A helical surface that mixes acidic, basic and oily side chains poses a chemical problem: a binder must cover the nonpolar patches without stranding the charges beside them. The target here is such a surface on a bacterial HigA family addiction module antidote protein, and the binder is a nanobody. Structures and effects alike come from computation, not from experiment.

Target sequence: MKKQFKNTYEPNSISPPGNTLAELLEEIGMSQKDFAKRCELPEKTINEVIEAKFSISPEIALQFQRVLGTPAEFWNSREFRYREYLACKKENEMLQKEKNCKK

Starting nanobody: QVQLQESGGGLVQPGGSLRLSCAASGSVSSIRLMGWYRQDPGKGRELVALIFRKGFTDYAGSVKGRFTISRDNAKNTVYLEMSSLKPEDTAVYYCNARLRLGPDLFESFWGQGTQVTVSS

Folding the sequences together gives this model.
């Protein structure tokens, strides 16, 4: 893995909900392994959610709510908007056009 | 124990702005995460914005770009700057604090709420 000096600034980008999950776990002092155990989910699933390689399903959002107290609706909404952003960005790249991917 | 007091709510016209405040007192050094929630009668509380002890912030998609959460550490106060307000932002807004009391002990505290009404 290589550290990059600087990437293009993207003021309209939307962060994945996994970033928020990672920050929350760090602040409350809970490891990904312990969190996965409490959620009754594979640790790989938690790792991939944090890395934005796995979607937060409504069922996973309920597990996050049960363990962290953060409402499932928050996770569902953030996942939807992140995936909507990705879809819009992918379409723009296919059409070689620049669009404001917001919602 | 932490006590939270919200203020700054009121009636505003669409497109207007408001600033909510949440003053924390008591064992404030244990606070790891603060946030703003909102609620219509008969519904669950919707998370609006989070601010972490280290300064990271996050927002519900419906308010991103319009709302800004911030903190004044000298006053132990968290703010929600709301702009471009819409009728759907009408709700009671609650401040929440999440404390780490031990390795497996976490606790959540709520304010009493402040009403925000966006109407012509």
């Amino acid at each position: 893995m290589k550290k990059q000096f600087k990437n293009t600034y993207e003021p309209n980008s939307i962060s994945p909900p996994g970033n928020t999950l990672a920050e929350l776990l760090e602040e409350i002092g809970m490891s990904q392994k312990d969190f996965a155990k409490r959620c009754e989910l594979p640790e790989k699933t938690i790792n991939e959610v944090i890395e934005a390689k796995f979607s937060i399903s409504p069922e996973i959002a309920l597990q996050f709510q049960r363990v962290l107290g953060t409402p499932a609706e928050f996770w569902n909404s953030r996942e939807f908007r992140y995936r909507e952003y990705l879809a819009c960005k992918k379409e723009n790249e296919m059409l070689q056009k620049e669009k404001n991917c917001k919602k | 124990q932490v006590q939270l007091q919200e203020s700054g709510g009121g009636l505003v016209q669409p497109g207007g702005s408001l600033r909510l405040s949440c003053a924390a007192s008591g064992s404030v050094s244990s606070i790891r995460l603060m946030g703003w929630y909102r609620q219509d009668p008969g519904k669950g509380r919707e998370l609006v914005a989070l601010i972490f002890r280290k300064g990271f912030t996050d927002y519900a998609g419906s308010v991103k770009g319009r709302f800004t959460i911030s903190r004044d550490n000298a006053k132990n106060t968290v703010y929600l700057e709301m702009s471009s307000l819409k009728p759907e932002d009408t709700a009671v807004y609650y401040c929440n604090a999440r404390l780490r009391l031990g390795p497996d002990l976490f606790e959540s505290f709520w304010g009493q709420g402040t009403q925000v009404t966006v109407s012509s």

Numbering runs sequentially along each chain, not by an antibody convention. Every replacement is in the binder, and each variant is compared with the reference, the best design so far, which is initially the starting nanobody.

What happens with serine in place of Leu99 and isoleucine in place of Arg100, both in CDR3?

Prediction: The effect is negative. In the reference, Leu99 has no steady target contact, while Arg100 rests against target Ile28. The variant cannot be placed confidently on the target, and either replacement could be responsible.

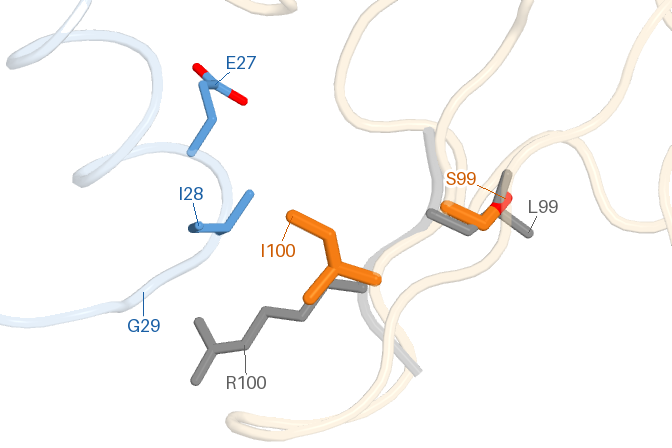
Isoleucine in place of Arg100 and serine in place of Leu99 near target Glu27, Ile28 and Gly29, with old side chains gray, new ones orange and target residues blue. In every panel, a dashed line is a polar contact in that particular model; a bond that most other predictions lack is treated as absent in the text.

What about valine in place of both Phe52 in CDR2 and Arg100?

Prediction: The pair destabilizes the complex. Phe52 lies across target Glu23, Leu24 and Glu27, and Arg100 meets target Ile28. Valine may be too short for either role, but no reliable pose emerges to check this.

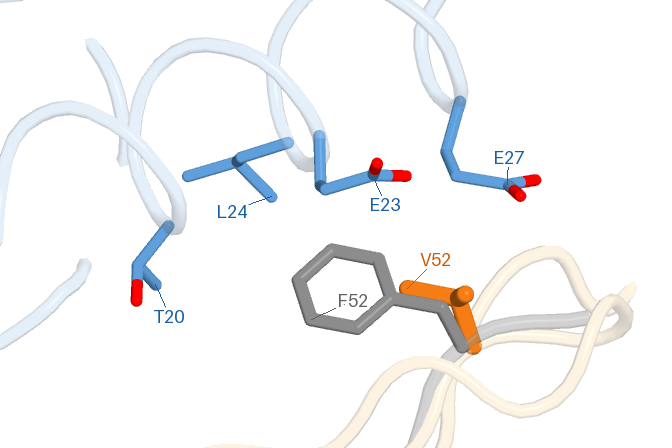
Valine in place of Phe52, laid onto the reference pose, with target Thr20, Glu23, Leu24 and Glu27.

How does glycine in place of Phe56 in CDR2 fare alongside isoleucine in place of Arg100?

Prediction: The effect is negative. Glycine removes a ring that covers target Thr20 and Glu23, and the arginine beside target Ile28 goes too. The variant's position is uncertain, and the two losses cannot be separated.

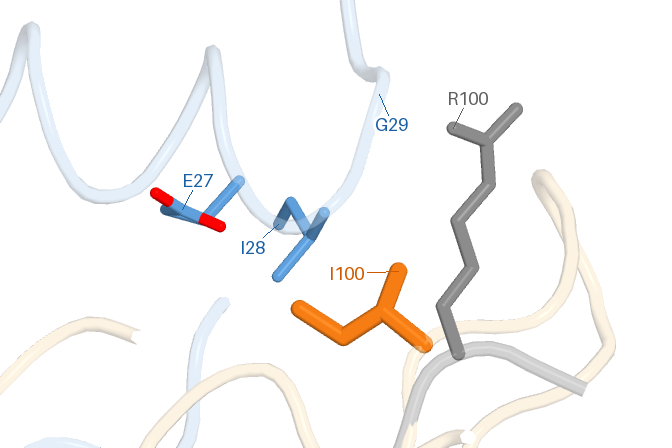
Isoleucine in place of Arg100, laid onto the reference pose, with target Glu27, Ile28 and Gly29.

What does asparagine in place of Asp58 in CDR2 do?

Prediction: It destabilizes the complex. Asp58 hydrogen-bonds to target Thr20, touches Phe74 and forms a salt bridge with Arg78. Asparagine yields no dependable pose, perhaps because it gives up the charge without offering extra nonpolar surface in return.

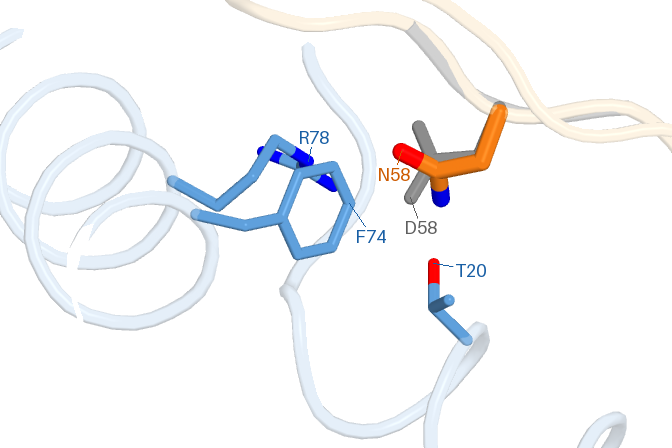
Asparagine in place of Asp58, laid onto the reference pose, with target Thr20, Phe74 and Arg78.

What follows from histidine in place of Lys54 in CDR2?

Prediction: The effect is negative. Lys54 makes a salt bridge with target Glu26. Histidine is shorter and mostly uncharged at neutral pH, so it probably suits this acidic stretch less well, though the variant's binding geometry is unresolved.

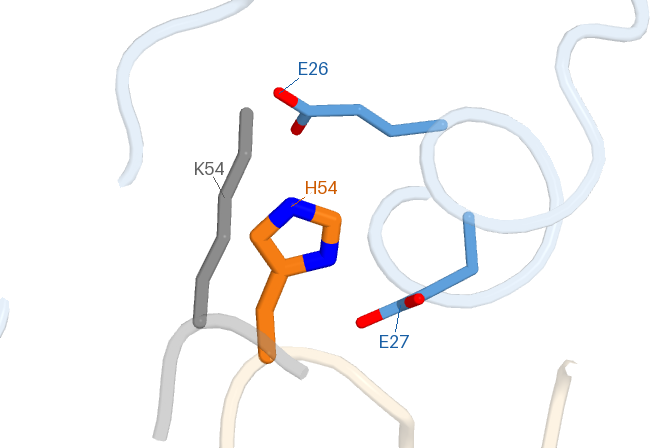
Histidine in place of Lys54, with target Glu26 and Glu27.

Suppose CDR3 has glycine in place of Arg98 and asparagine in place of Arg100. What results?

Prediction: The complex is destabilized. Arg98 hydrogen-bonds to the backbone of target Leu68, and Arg100 leans on target Ile28. Shortening both may leave the loop with little to hold, but there is no trustworthy pose to inspect.

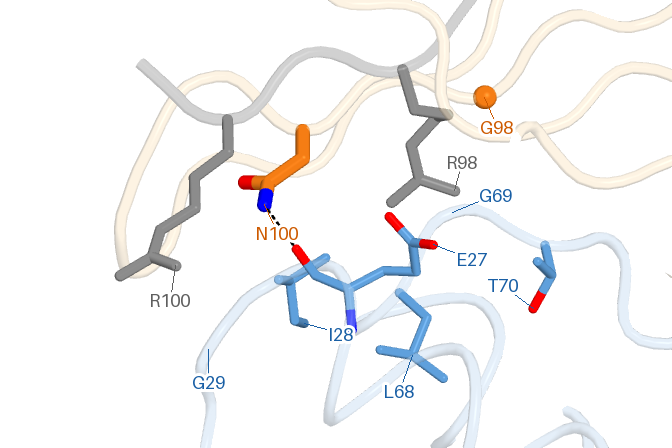
Glycine in place of Arg98 and asparagine in place of Arg100, with target Glu27 to Gly29 and Leu68 to Thr70.

What is the effect of asparagine in place of Arg53 in CDR2, with valine in place of Asp104 in CDR3?

Prediction: It is negative. Arg53 forms a salt bridge with target Glu27, and Asp104 with target Arg38, although Asp104 also sits near the like charge of target Asp34. Losing both bridges may outweigh relieving that repulsion; the variant finds no clear pose.

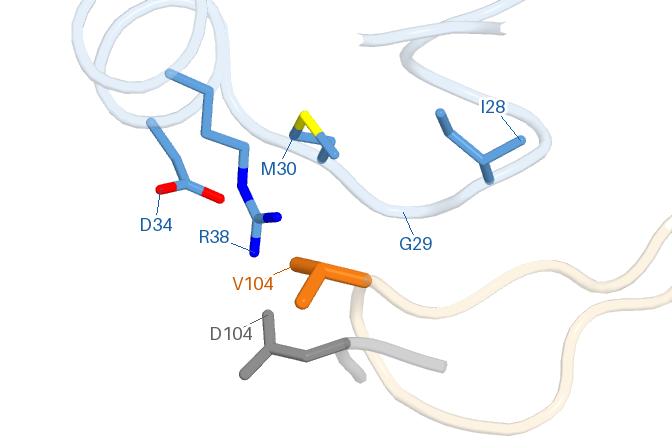
Valine in place of Asp104, laid onto the reference pose, with target Ile28, Met30, Asp34 and Arg38.

How do arginine in place of Lys54 and valine in place of Arg98 perform together?

Prediction: They strongly stabilize the complex, and this variant becomes the reference. Where Lys54 pairs with target Glu26, Arg54 lies along Glu27 and forms a salt bridge with it. Val98 trades the hydrogen bond to target Leu68 for close contact with Gly69 and Thr70, a loop that plausibly suits a compact nonpolar group.

The pose also shifts. Framework Tyr37 reaches target Glu73 and Phe74, and framework Arg45 reaches Glu73, while binder Leu47, Asp58 and Arg100 lose packing against target Pro71, Thr20 and Ile28, respectively. Neither replacement can take the credit alone.

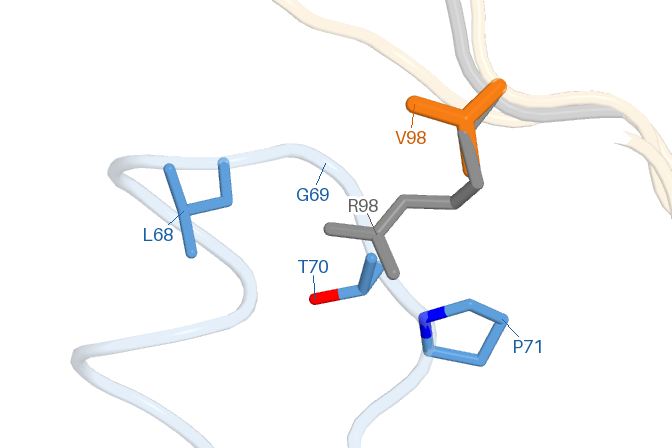
Valine in place of Arg98, with the earlier binder laid onto the variant's pose, near target Leu68, Gly69, Thr70 and Pro71.

What comes of isoleucine in place of Arg100 with tyrosine in place of Asp104?

Prediction: The effect is strongly negative, and no convincing pose remains. In this reference, Arg100 hydrogen-bonds to the backbone of target Ile28, and Asp104 contacts and charge-pairs with target Arg38. Isoleucine's side chain cannot make that hydrogen bond, nor tyrosine that salt bridge, but this variant does not show which matters.

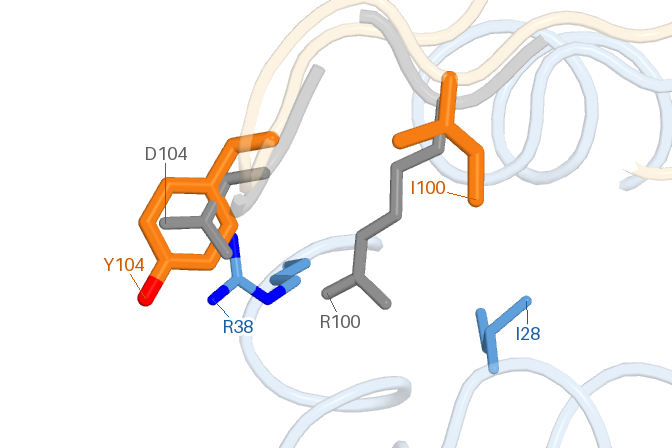
Isoleucine in place of Arg100 and tyrosine in place of Asp104, with target Ile28 and Arg38.

What if CDR2 carries alanine in place of Gly55 and arginine in place of Tyr59?

Prediction: The complex is greatly destabilized, leaving the binder's placement in doubt. Neither original residue touches the target steadily, so the contacts do not explain the result. A change in loop shape is one possibility.

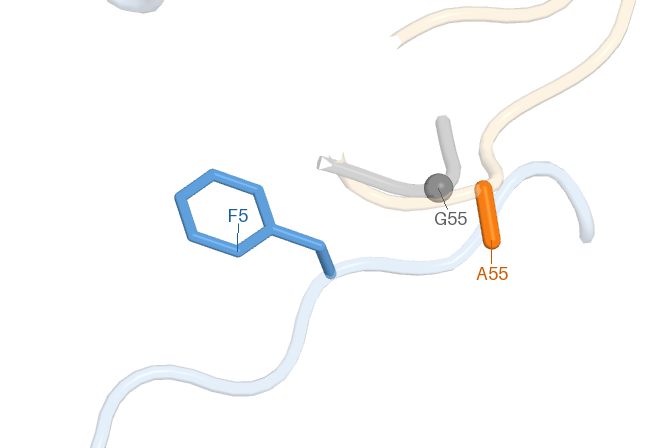
Alanine in place of Gly55, with target Phe5.

What does glutamate in place of Asp58 bring?

Prediction: A large negative effect. Asp58 still hydrogen-bonds to target Thr20 and pairs with Arg78. Glutamate keeps the charge but carries it one carbon farther, which may spoil that geometry. No pose is firm enough to confirm this.

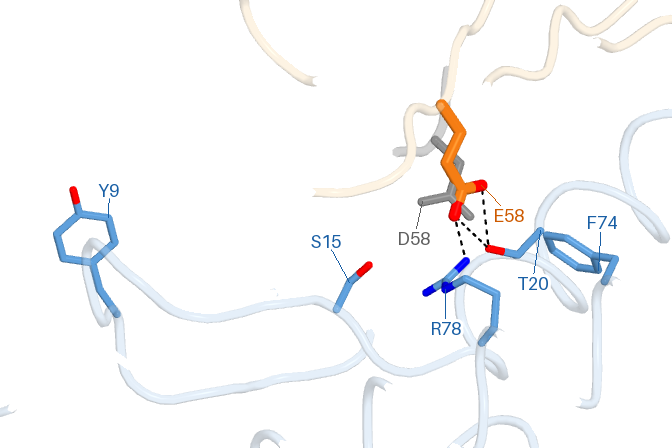
Glutamate in place of Asp58, with target Tyr9, Ser15, Thr20, Phe74 and Arg78.

How does the design respond to methionine in place of Arg32 in CDR1 and phenylalanine in place of Asp58?

Prediction: The effect is positive, and both replacements pass into the reference. Arg32 only grazes target Glu27, whereas Met32 settles against Glu27 and Ile28. Phe58 gives up the hydrogen bond and salt bridge but spreads over target Phe74, Ser77, Arg78 and Arg81. An aromatic ring can lie against both another ring and arginine side chains, which may repay the lost polar bonds.

The pose moves again: framework Leu47 gains contact with target Pro71 and Glu73, including a backbone hydrogen bond to the latter, while binder Tyr37 and Arg45 lose their recent contacts. Each replacement's share is unknown.

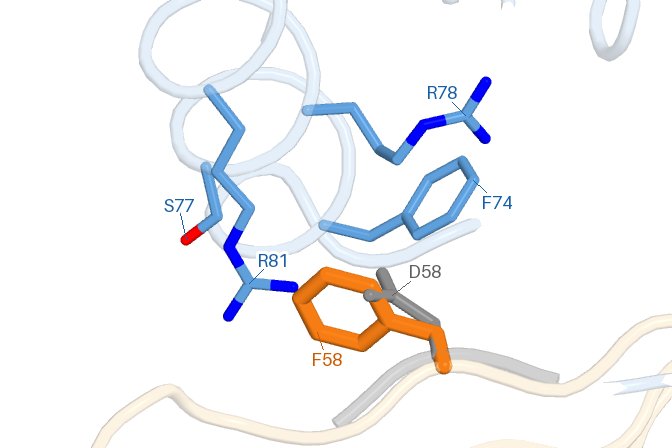
Phenylalanine in place of Asp58, with the earlier binder laid onto the variant's pose, near target Phe74, Ser77, Arg78 and Arg81.

What about methionine in place of Arg53 and tryptophan in place of Phe56?

Prediction: Together they destabilize the complex severely. Arg53 lies against target Glu27 and forms a salt bridge, while neutral Met53 merely brushes it. Phe56 contacts target Phe74, but Trp56 sits on Thr20, Glu23 and Leu24. Binder Leu33 gains target Thr70, yet Met32 loses target Glu27 and Leu47 loses its hydrogen bond. The missing charge or the bulkier ring could be the cause.

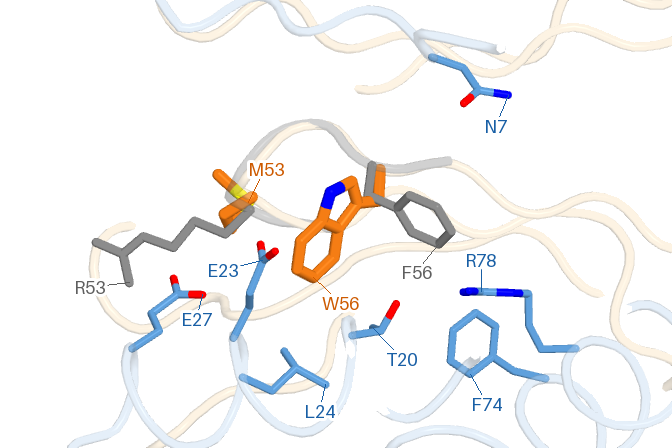
Methionine in place of Arg53 and tryptophan in place of Phe56, with target Thr20, Glu23, Leu24, Glu27 and Phe74.

What does tyrosine in place of Asp104 do by itself?

Prediction: It stabilizes the complex and joins the reference. The salt bridge with target Arg38 goes, but Tyr104 lies against both Arg38 and Met30 and hydrogen-bonds to Asp34, while binder Met32 slips off target Glu27. A ring bearing a hydroxyl seems well matched to this mixed patch. That casts suspicion on Ile100 in the earlier pairing, though the reference has since changed.

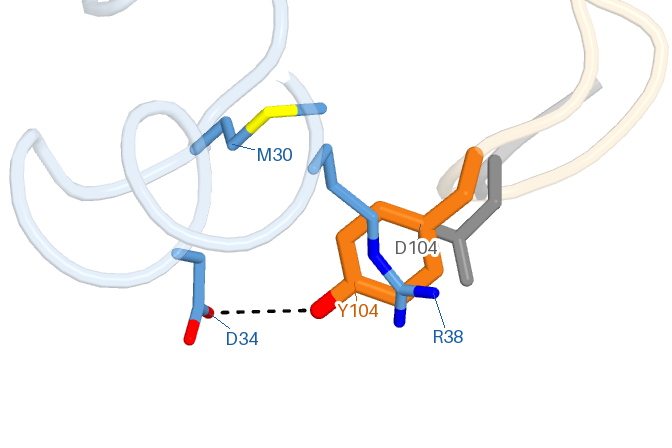
Tyrosine in place of Asp104, with target Met30, Asp34 and Arg38.

And alanine in place of Val98?

Prediction: The effect is negative. Val98 fits against target Gly69, which alanine hardly reaches. Binder Phe106 gains contact with target Val67, apparently too little to make up for the smaller side chain.

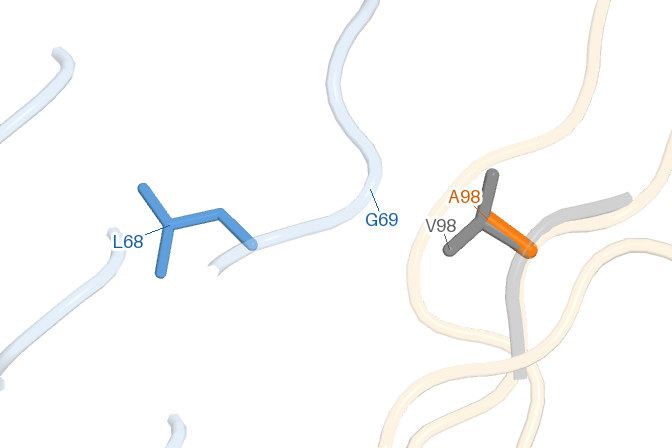
Alanine in place of Val98, with target Leu68 and Gly69.

What results from phenylalanine in place of Leu50 in CDR2 and lysine in place of Arg53?

Prediction: The complex is sharply destabilized. Phe50 touches target Pro71 and Phe74 just as leucine does, while Lys53, despite its charge, loses the salt bridge and only skims target Glu27. Binder Arg54 gains a bridge to Glu27 and Phe52 reaches target Thr70, but Leu47 and Phe52 lose target Phe74, and Phe58 loses target Arg78. Crowding by the new ring and loss of the arginine are both plausible causes.

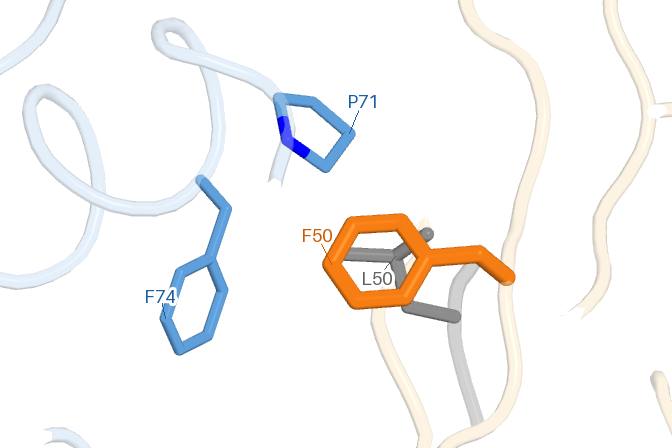
Phenylalanine in place of Leu50, with target Pro71 and Phe74.

The best design overall carries the replacements Met32, Arg54, Phe58, Val98 and Tyr104. It has a confidently modelled interface and is predicted to form a much more stable complex than the starting nanobody.

Final nanobody: QVQLQESGGGLVQPGGSLRLSCAASGSVSSIMLMGWYRQDPGKGRELVALIFRRGFTFYAGSVKGRFTISRDNAKNTVYLEMSSLKPEDTAVYYCNAVLRLGPYLFESFWGQGTQVTVSS

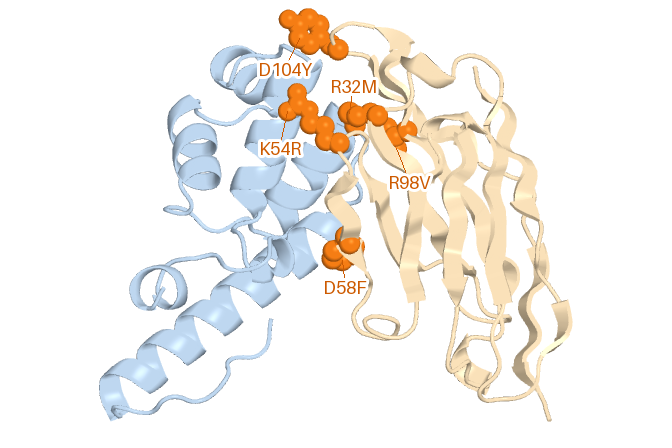
The whole final complex, with the target pale blue, the binder pale orange and side chains that differ from the start as orange spheres.

Against this target, the predictions favor a nonpolar center with well-placed polar groups around it. Binder Leu47, Leu50, Phe52, Phe56 and Phe58 gather around target Phe74, with Phe58 extending to Arg78 and Arg81. Arginines at binder positions 53 and 54 meet the acidic stretch, pairing in the final model with target Glu27 and Glu26, respectively. Binder Met32, Arg100 and Phe106 surround target Ile28, with Arg100 also hydrogen-bonding to its backbone. Position 98 favors valine against target Gly69, and position 104 favors tyrosine among target Met30, Asp34 and Arg38.

Single replacements argue against histidine at 54, asparagine or glutamate at 58, and alanine at 98. The predictions also discourage replacing Arg53 or Arg100, enlarging Leu50, shrinking Phe52, resizing Phe56 or altering Gly55 and Tyr59, although those changes appear only in pairs and their individual costs remain uncertain.